The target was a uracil-DNA glycosylase-like domain-containing protein from Planctomycetota, possibly a single domain of it, and the binder was a nanobody.

Target sequence: MSEAAPQKPREETIEKFIARLRRAELPDGAFNLYAHNHPEHDARAGAAKRRENLRRYLKALPEPRFALVGLCPGYRGARFTGIAFTDEVHLCWPGTLFDRTSARAEPWRERSASCVMDVIGGRTDIVCWNVVPWHCHEIGNPLSNTDPGTGLLELGVGELEFFLSRLAPHAQVIAVGQLARDTIDRFAGRLAAARRSVGAQHVAPLHVRHPAHGGEAEFRAGLAKFLNLGNDAE

Starting nanobody: QVQLVESGGGLVQPGGSLRLSCAASGFTFSSYFMIWVRQAPGKGPEWIAYIRGEIILYRDDSTKGRFTISRDNAKNTLYLQMTSLKPEDTALYYCARLGRNLFGIDYRGPGTQVTVSS

The site included the target's helix around R56 to A60 and the loop after it, a stretch from I83 to F98, and M117 with the nearby loop from G121 to T124. Numbering is sequential along each chain and follows no antibody scheme. All structures and outcomes were computed, and none was confirmed by experiment. Each variant was built on the baseline, the best design up to that point, and compared with it. The first baseline was the starting nanobody, which could not be placed reliably on the target.

## Variant 1: L57I/L102M

The pair L57I/L102M was predicted to diminish binding. It moved a side-chain branch closer to the backbone in CDR2 and put a longer, more flexible residue in CDR3. Neither design had a dependable position on the target, so contacts could not explain the result. Both edits were dropped.

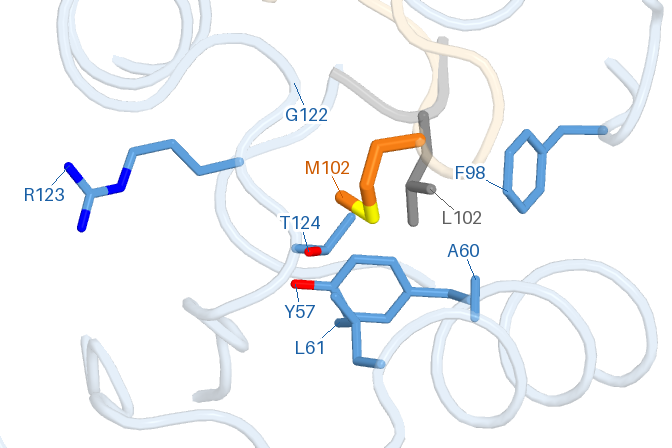
L102M, with the old side chain in gray, the new one in orange and target residues including Y57, A60, L61 and F98 in blue. The close-ups each come from a single predicted structure, whose polar contacts are dashed; some don't hold up in repeat predictions, and the text doesn't count them.

## Variant 2: Y58L/N101G

Together, Y58L/N101G boosted predicted binding and gave a new baseline. The nanobody now took up a defined position, in which G101 of CDR3 grazed the target's G121 to T124 loop and L58 of CDR2 made no consistent contact. Glycine may have let CDR3 bend or approach that loop more easily, although neither edit was tested alone.

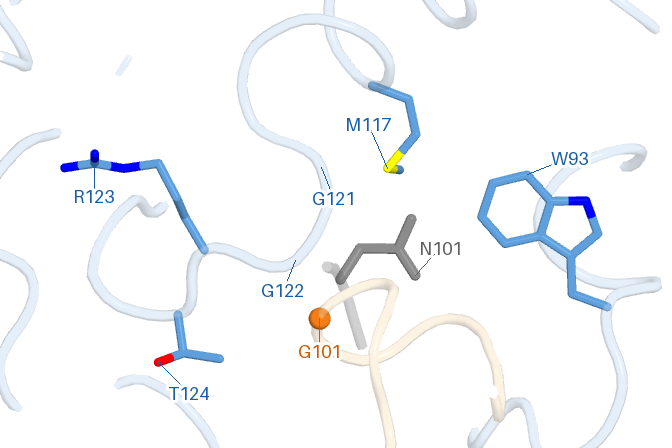
N101G beside target W93, M117 and G121 to T124.

## Variant 3: F103M

F103M was predicted to diminish binding and was not kept. In the baseline, this CDR3 phenylalanine lay against target T86, L91, W93, F98 and M117, a largely hydrophobic patch. With methionine, the nanobody's placement became uncertain. A flexible chain probably could not replace the broad, rigid face of the ring.

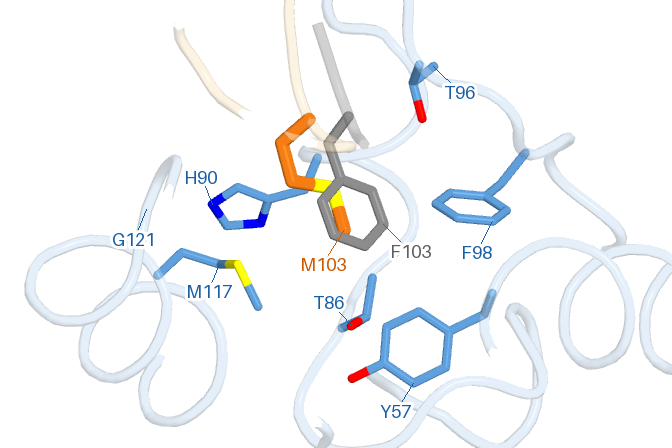
F103M among target Y57, T86, H90, F98 and M117.

## Variant 4: L98M

With L98M in CDR3, predicted binding was boosted, and the edit was carried forward. Leucine and methionine alike only brushed target G95, so the contact changes lay elsewhere. Binder L102 gained a backbone-to-backbone hydrogen bond with target L97, while binder F103 and I105 lost their packing against target W93 and G95, respectively. The methionine may have acted indirectly, by adjusting how CDR3 sat.

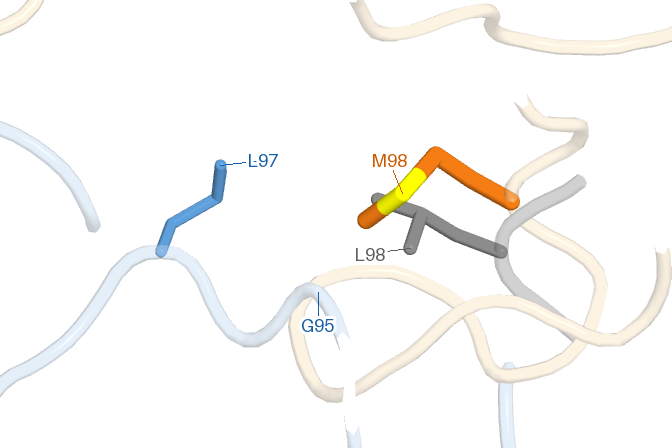
L98M near target G95 and L97.

## Variant 5: Y50V

The CDR2 edit Y50V was predicted to boost binding and joined the baseline. Valine rested on target L97, as tyrosine had. Binder F33, M98 and I105 gained packing against target A60, L97 and G95, respectively. A salt bridge from binder R59 to target D99 disappeared, but so did a close approach between two negative charges, binder D60 and target E52. The smaller side chain plausibly allowed the surrounding hydrophobic surfaces to settle together.

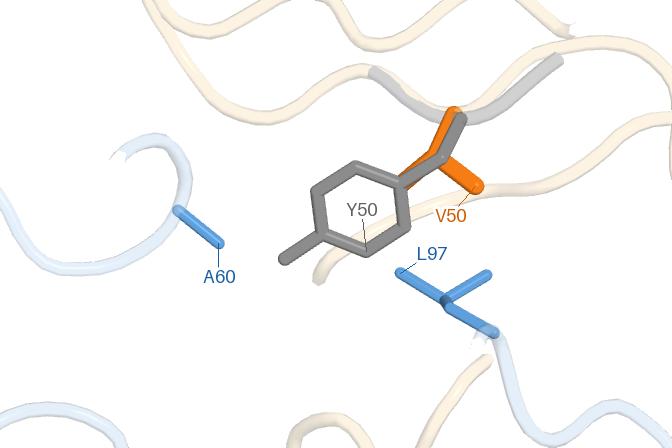
Y50V with target A60 and L97.

## Variant 6: L102W

L102W sharply diminished predicted binding, so the baseline stood. The CDR3 leucine had nestled among target Y57, A60, L61 and F98, whereas the tryptophan variant had no reliable placement. Its large double ring was probably too bulky for that space, despite being hydrophobic.

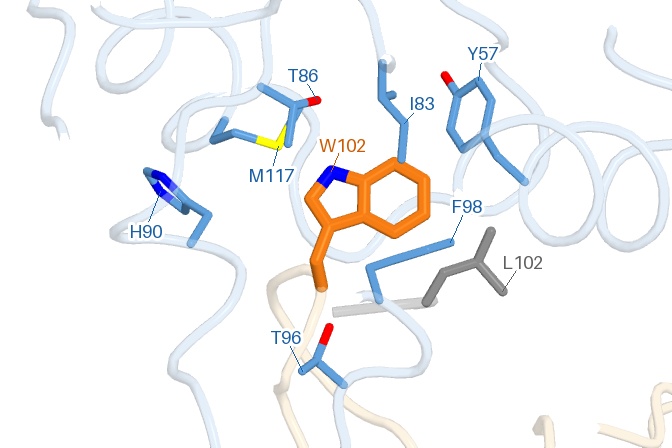
L102W, laid onto the earlier design's pose, with target Y57, I83, T86, F98 and M117.

## Variant 7: I55N/I56L

The neighbouring CDR2 edits I55N/I56L were predicted to diminish binding greatly and were discarded. Binder I55 had touched target A60 and P62, but asparagine kept only P62, and the nanobody shifted on the target. Binder position 56 made no lasting contact in either design. Putting a polar amide against a nonpolar surface was a likely cause, though a contribution from I56L could not be excluded.

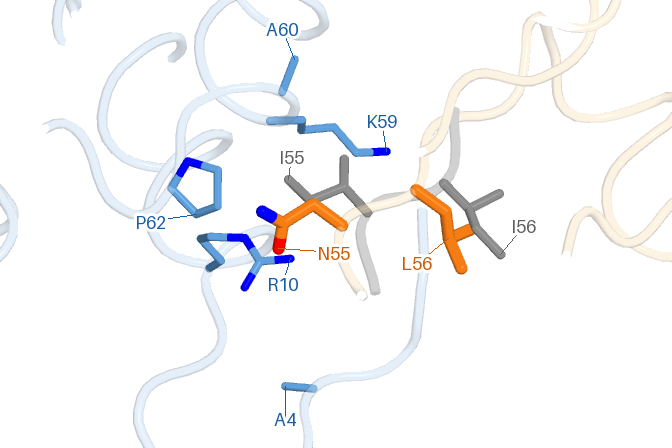
I55N/I56L near target A4, K59, A60 and P62.

## Variant 8: L57N/R100Q

For L57N/R100Q, predicted binding was also much diminished, and neither edit was retained. In CDR2, L57 had packed against target K59, while asparagine only skimmed target R56, K59, A60 and L97. In CDR3, glutamine lay on target W93 as arginine had, and binder F103 gained contact with target Y57. Looser packing at position 57 or the lost charge at position 100 could have been responsible.

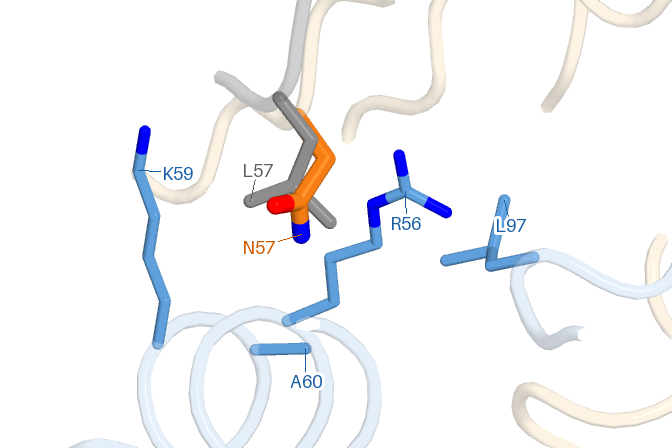
L57N facing target R56, K59, A60 and L97.

## Variant 9: F103M

F103M, tried again on the updated baseline, was predicted to diminish binding severely, and phenylalanine stayed. This time the contacts could be compared. The ring had reached target T86, L91, F98 and M117, but methionine reached only T86 and F98. This supported the inference that the ring's breadth was needed to span the patch.

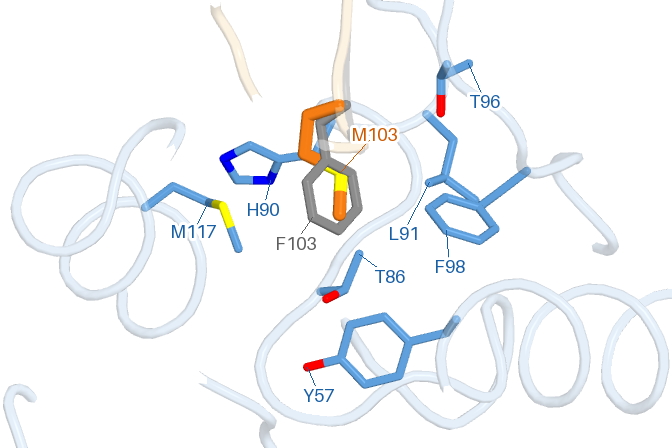
F103M with target T86, L91, F98 and M117.

## Variant 10: E54Y/L102V

The combination E54Y/L102V was predicted to boost binding and became the baseline. In CDR2, E54 had made no stable contact, whereas tyrosine lay against target A4, P6 and P62 and formed a hydrogen bond with target E63. In CDR3, valine kept leucine's contacts with target Y57, L61 and F98 but gave up A60, and binder F103 gained packing on target Y57. The new tyrosine contacts, the removal of a negative charge or the fit of the smaller valine might each have helped.

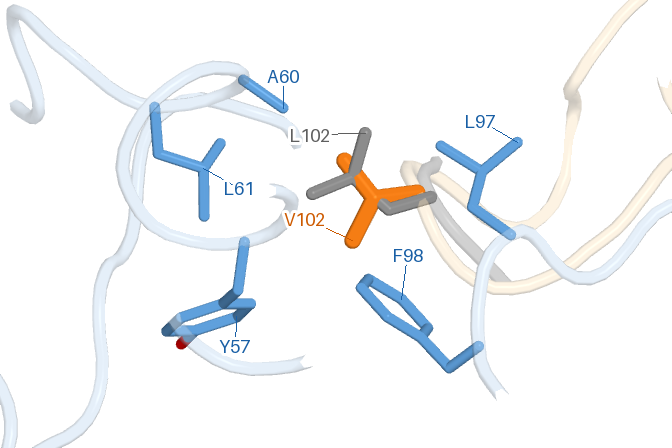
L102V among target Y57, A60, L61, L97 and F98.

## Variant 11: R52H

R52H in CDR2 strongly diminished predicted binding and was set aside. Histidine preserved the hydrogen bond to target T124 and even added packing there, so its own contacts did not explain the loss. Elsewhere, binder L57 lost packing on target R56 and A60, and binder V102 traded target Y57 for L97. Reaching T124 with a shorter side chain may have disturbed the rest of the interface.

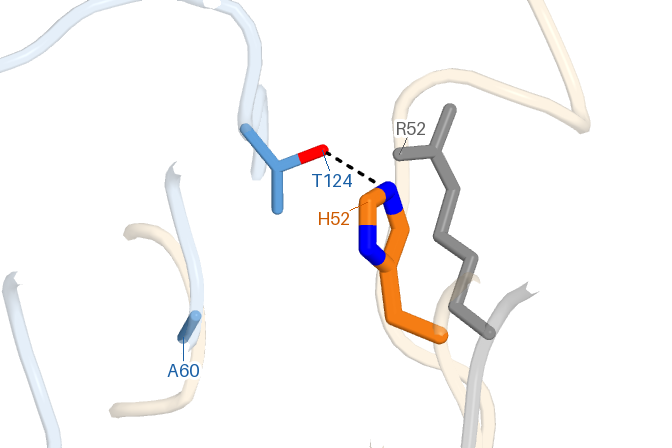
R52H beside target A60 and T124.

## Variant 12: G104W

The CDR3 edit G104W was predicted to diminish binding by a wide margin, leaving the baseline unchanged. Glycine had lightly touched target W93 to T96. Tryptophan packed against target W93 and G121, but binder R100 lost its own contact with W93, and binder L57 lost target R56 and A60. The added bulk appeared to displace more useful contacts than it made.

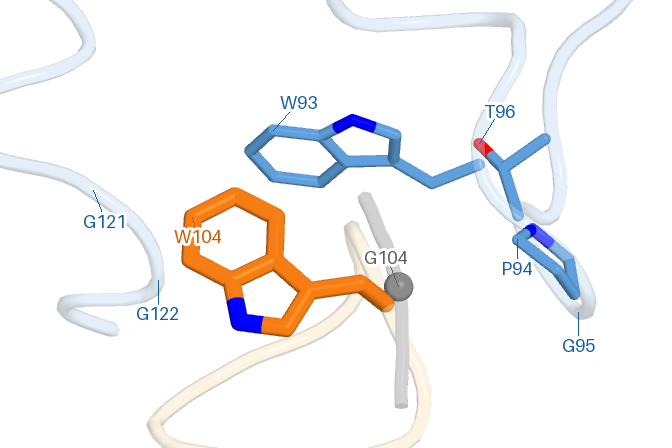
G104W with target W93 to T96, G121 and G122.

## Variant 13: F103A

F103A greatly diminished predicted binding and was rejected. Alanine removed the ring that had contacted target Y57, T86, L91, F98 and M117, and the nanobody could no longer be placed with confidence. Along with both methionine variants, this pointed to binder F103 as a hydrophobic anchor.

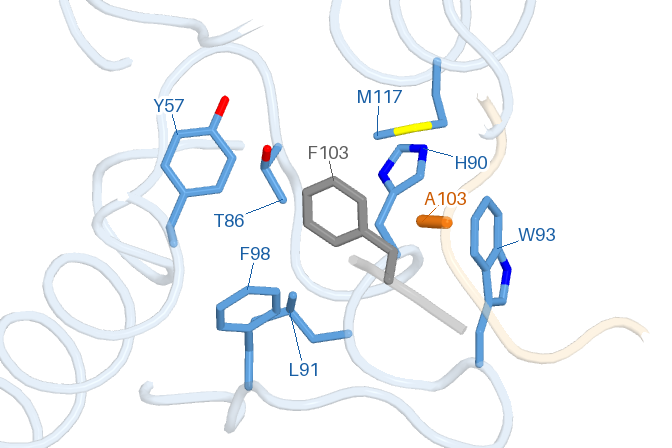
F103A, laid onto the earlier design's pose, with target Y57, T86, L91, F98 and M117.

## Variant 14: R52S

With R52S, binding was predicted to diminish steeply, so arginine remained. The baseline's hydrogen bond to target T124 could not be assessed in this variant, whose position on the target was uncertain. Serine and histidine are both shorter than arginine and lack its persistent positive charge, so reach, charge or both may have mattered.

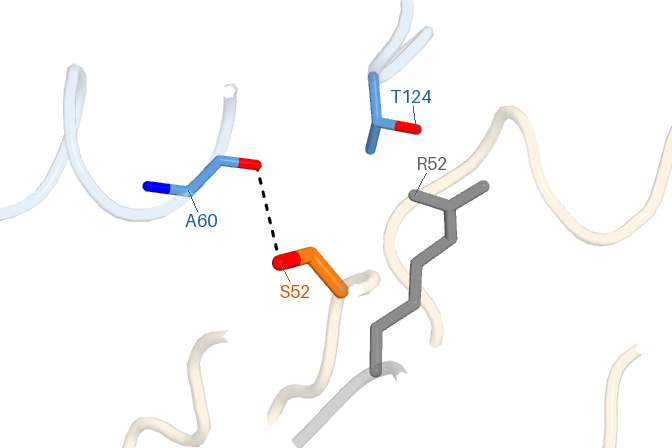
R52S near target A60 and T124.

## Variant 15: Y54N

Y54N left predicted binding essentially unchanged, and the baseline kept its tyrosine. Asparagine lost the packing on target A4, P6 and P62 and the hydrogen bond to target E63, so those contacts apparently contributed little. The gain in variant 10 may therefore have come from L102V or from removing the binder's glutamate near target E63. A visible contact was not necessarily a valuable one.

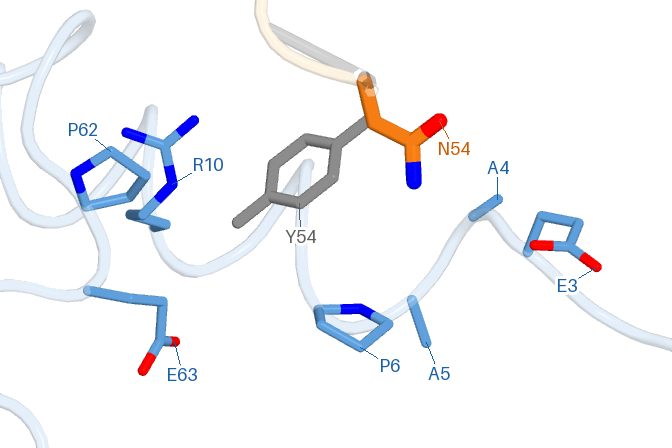
Y54N with target A4, P6, P62 and E63.

## The final design and the target's preferences

The best design was variant 10, which carried Y50V/E54Y/Y58L/L98M/N101G/L102V relative to the start. It was predicted to bind far better than the starting nanobody, and its interface was modelled with confidence.

Final nanobody: QVQLVESGGGLVQPGGSLRLSCAASGFTFSSYFMIWVRQAPGKGPEWIAVIRGYIILLRDDSTKGRFTISRDNAKNTLYLQMTSLKPEDTALYYCARMGRGVFGIDYRGPGTQVTVSS

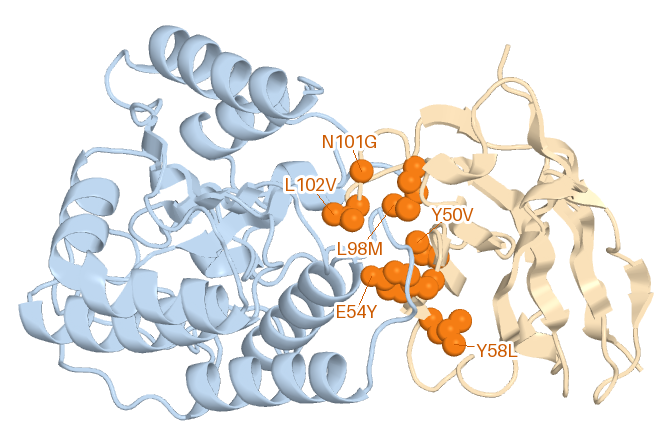
The whole final complex, with the target in pale blue, the binder in pale orange and side chains that differ from the start as orange spheres.

The predictions favored a closely fitted, mostly hydrophobic interface. In CDR3, this meant phenylalanine at 103 against target Y57, T86, L91, F98 and M117, a compact aliphatic residue at 102 against target Y57, L61 and F98, and methionine at 98. Glycine was preferred to tryptophan at binder position 104, while glycine at 101 was supported only as part of a pair. Binder R100 lay on target W93, and binder I105 made a backbone hydrogen bond to target P94.

In CDR2, the predictions favored valine at 50 against target L97 and arginine at 52 reaching target T124. Paired edits suggested keeping binder positions 55 and 57 hydrophobic around target A60, whereas position 54 accepted tyrosine or asparagine. Binder F33, I35 and W47 added packing but were never varied. The changes to avoid, by these predictions, were tryptophan at binder positions 102 or 104, loss of the ring at 103, shorter side chains at 52 and, less certainly, polar residues at 55 and 57.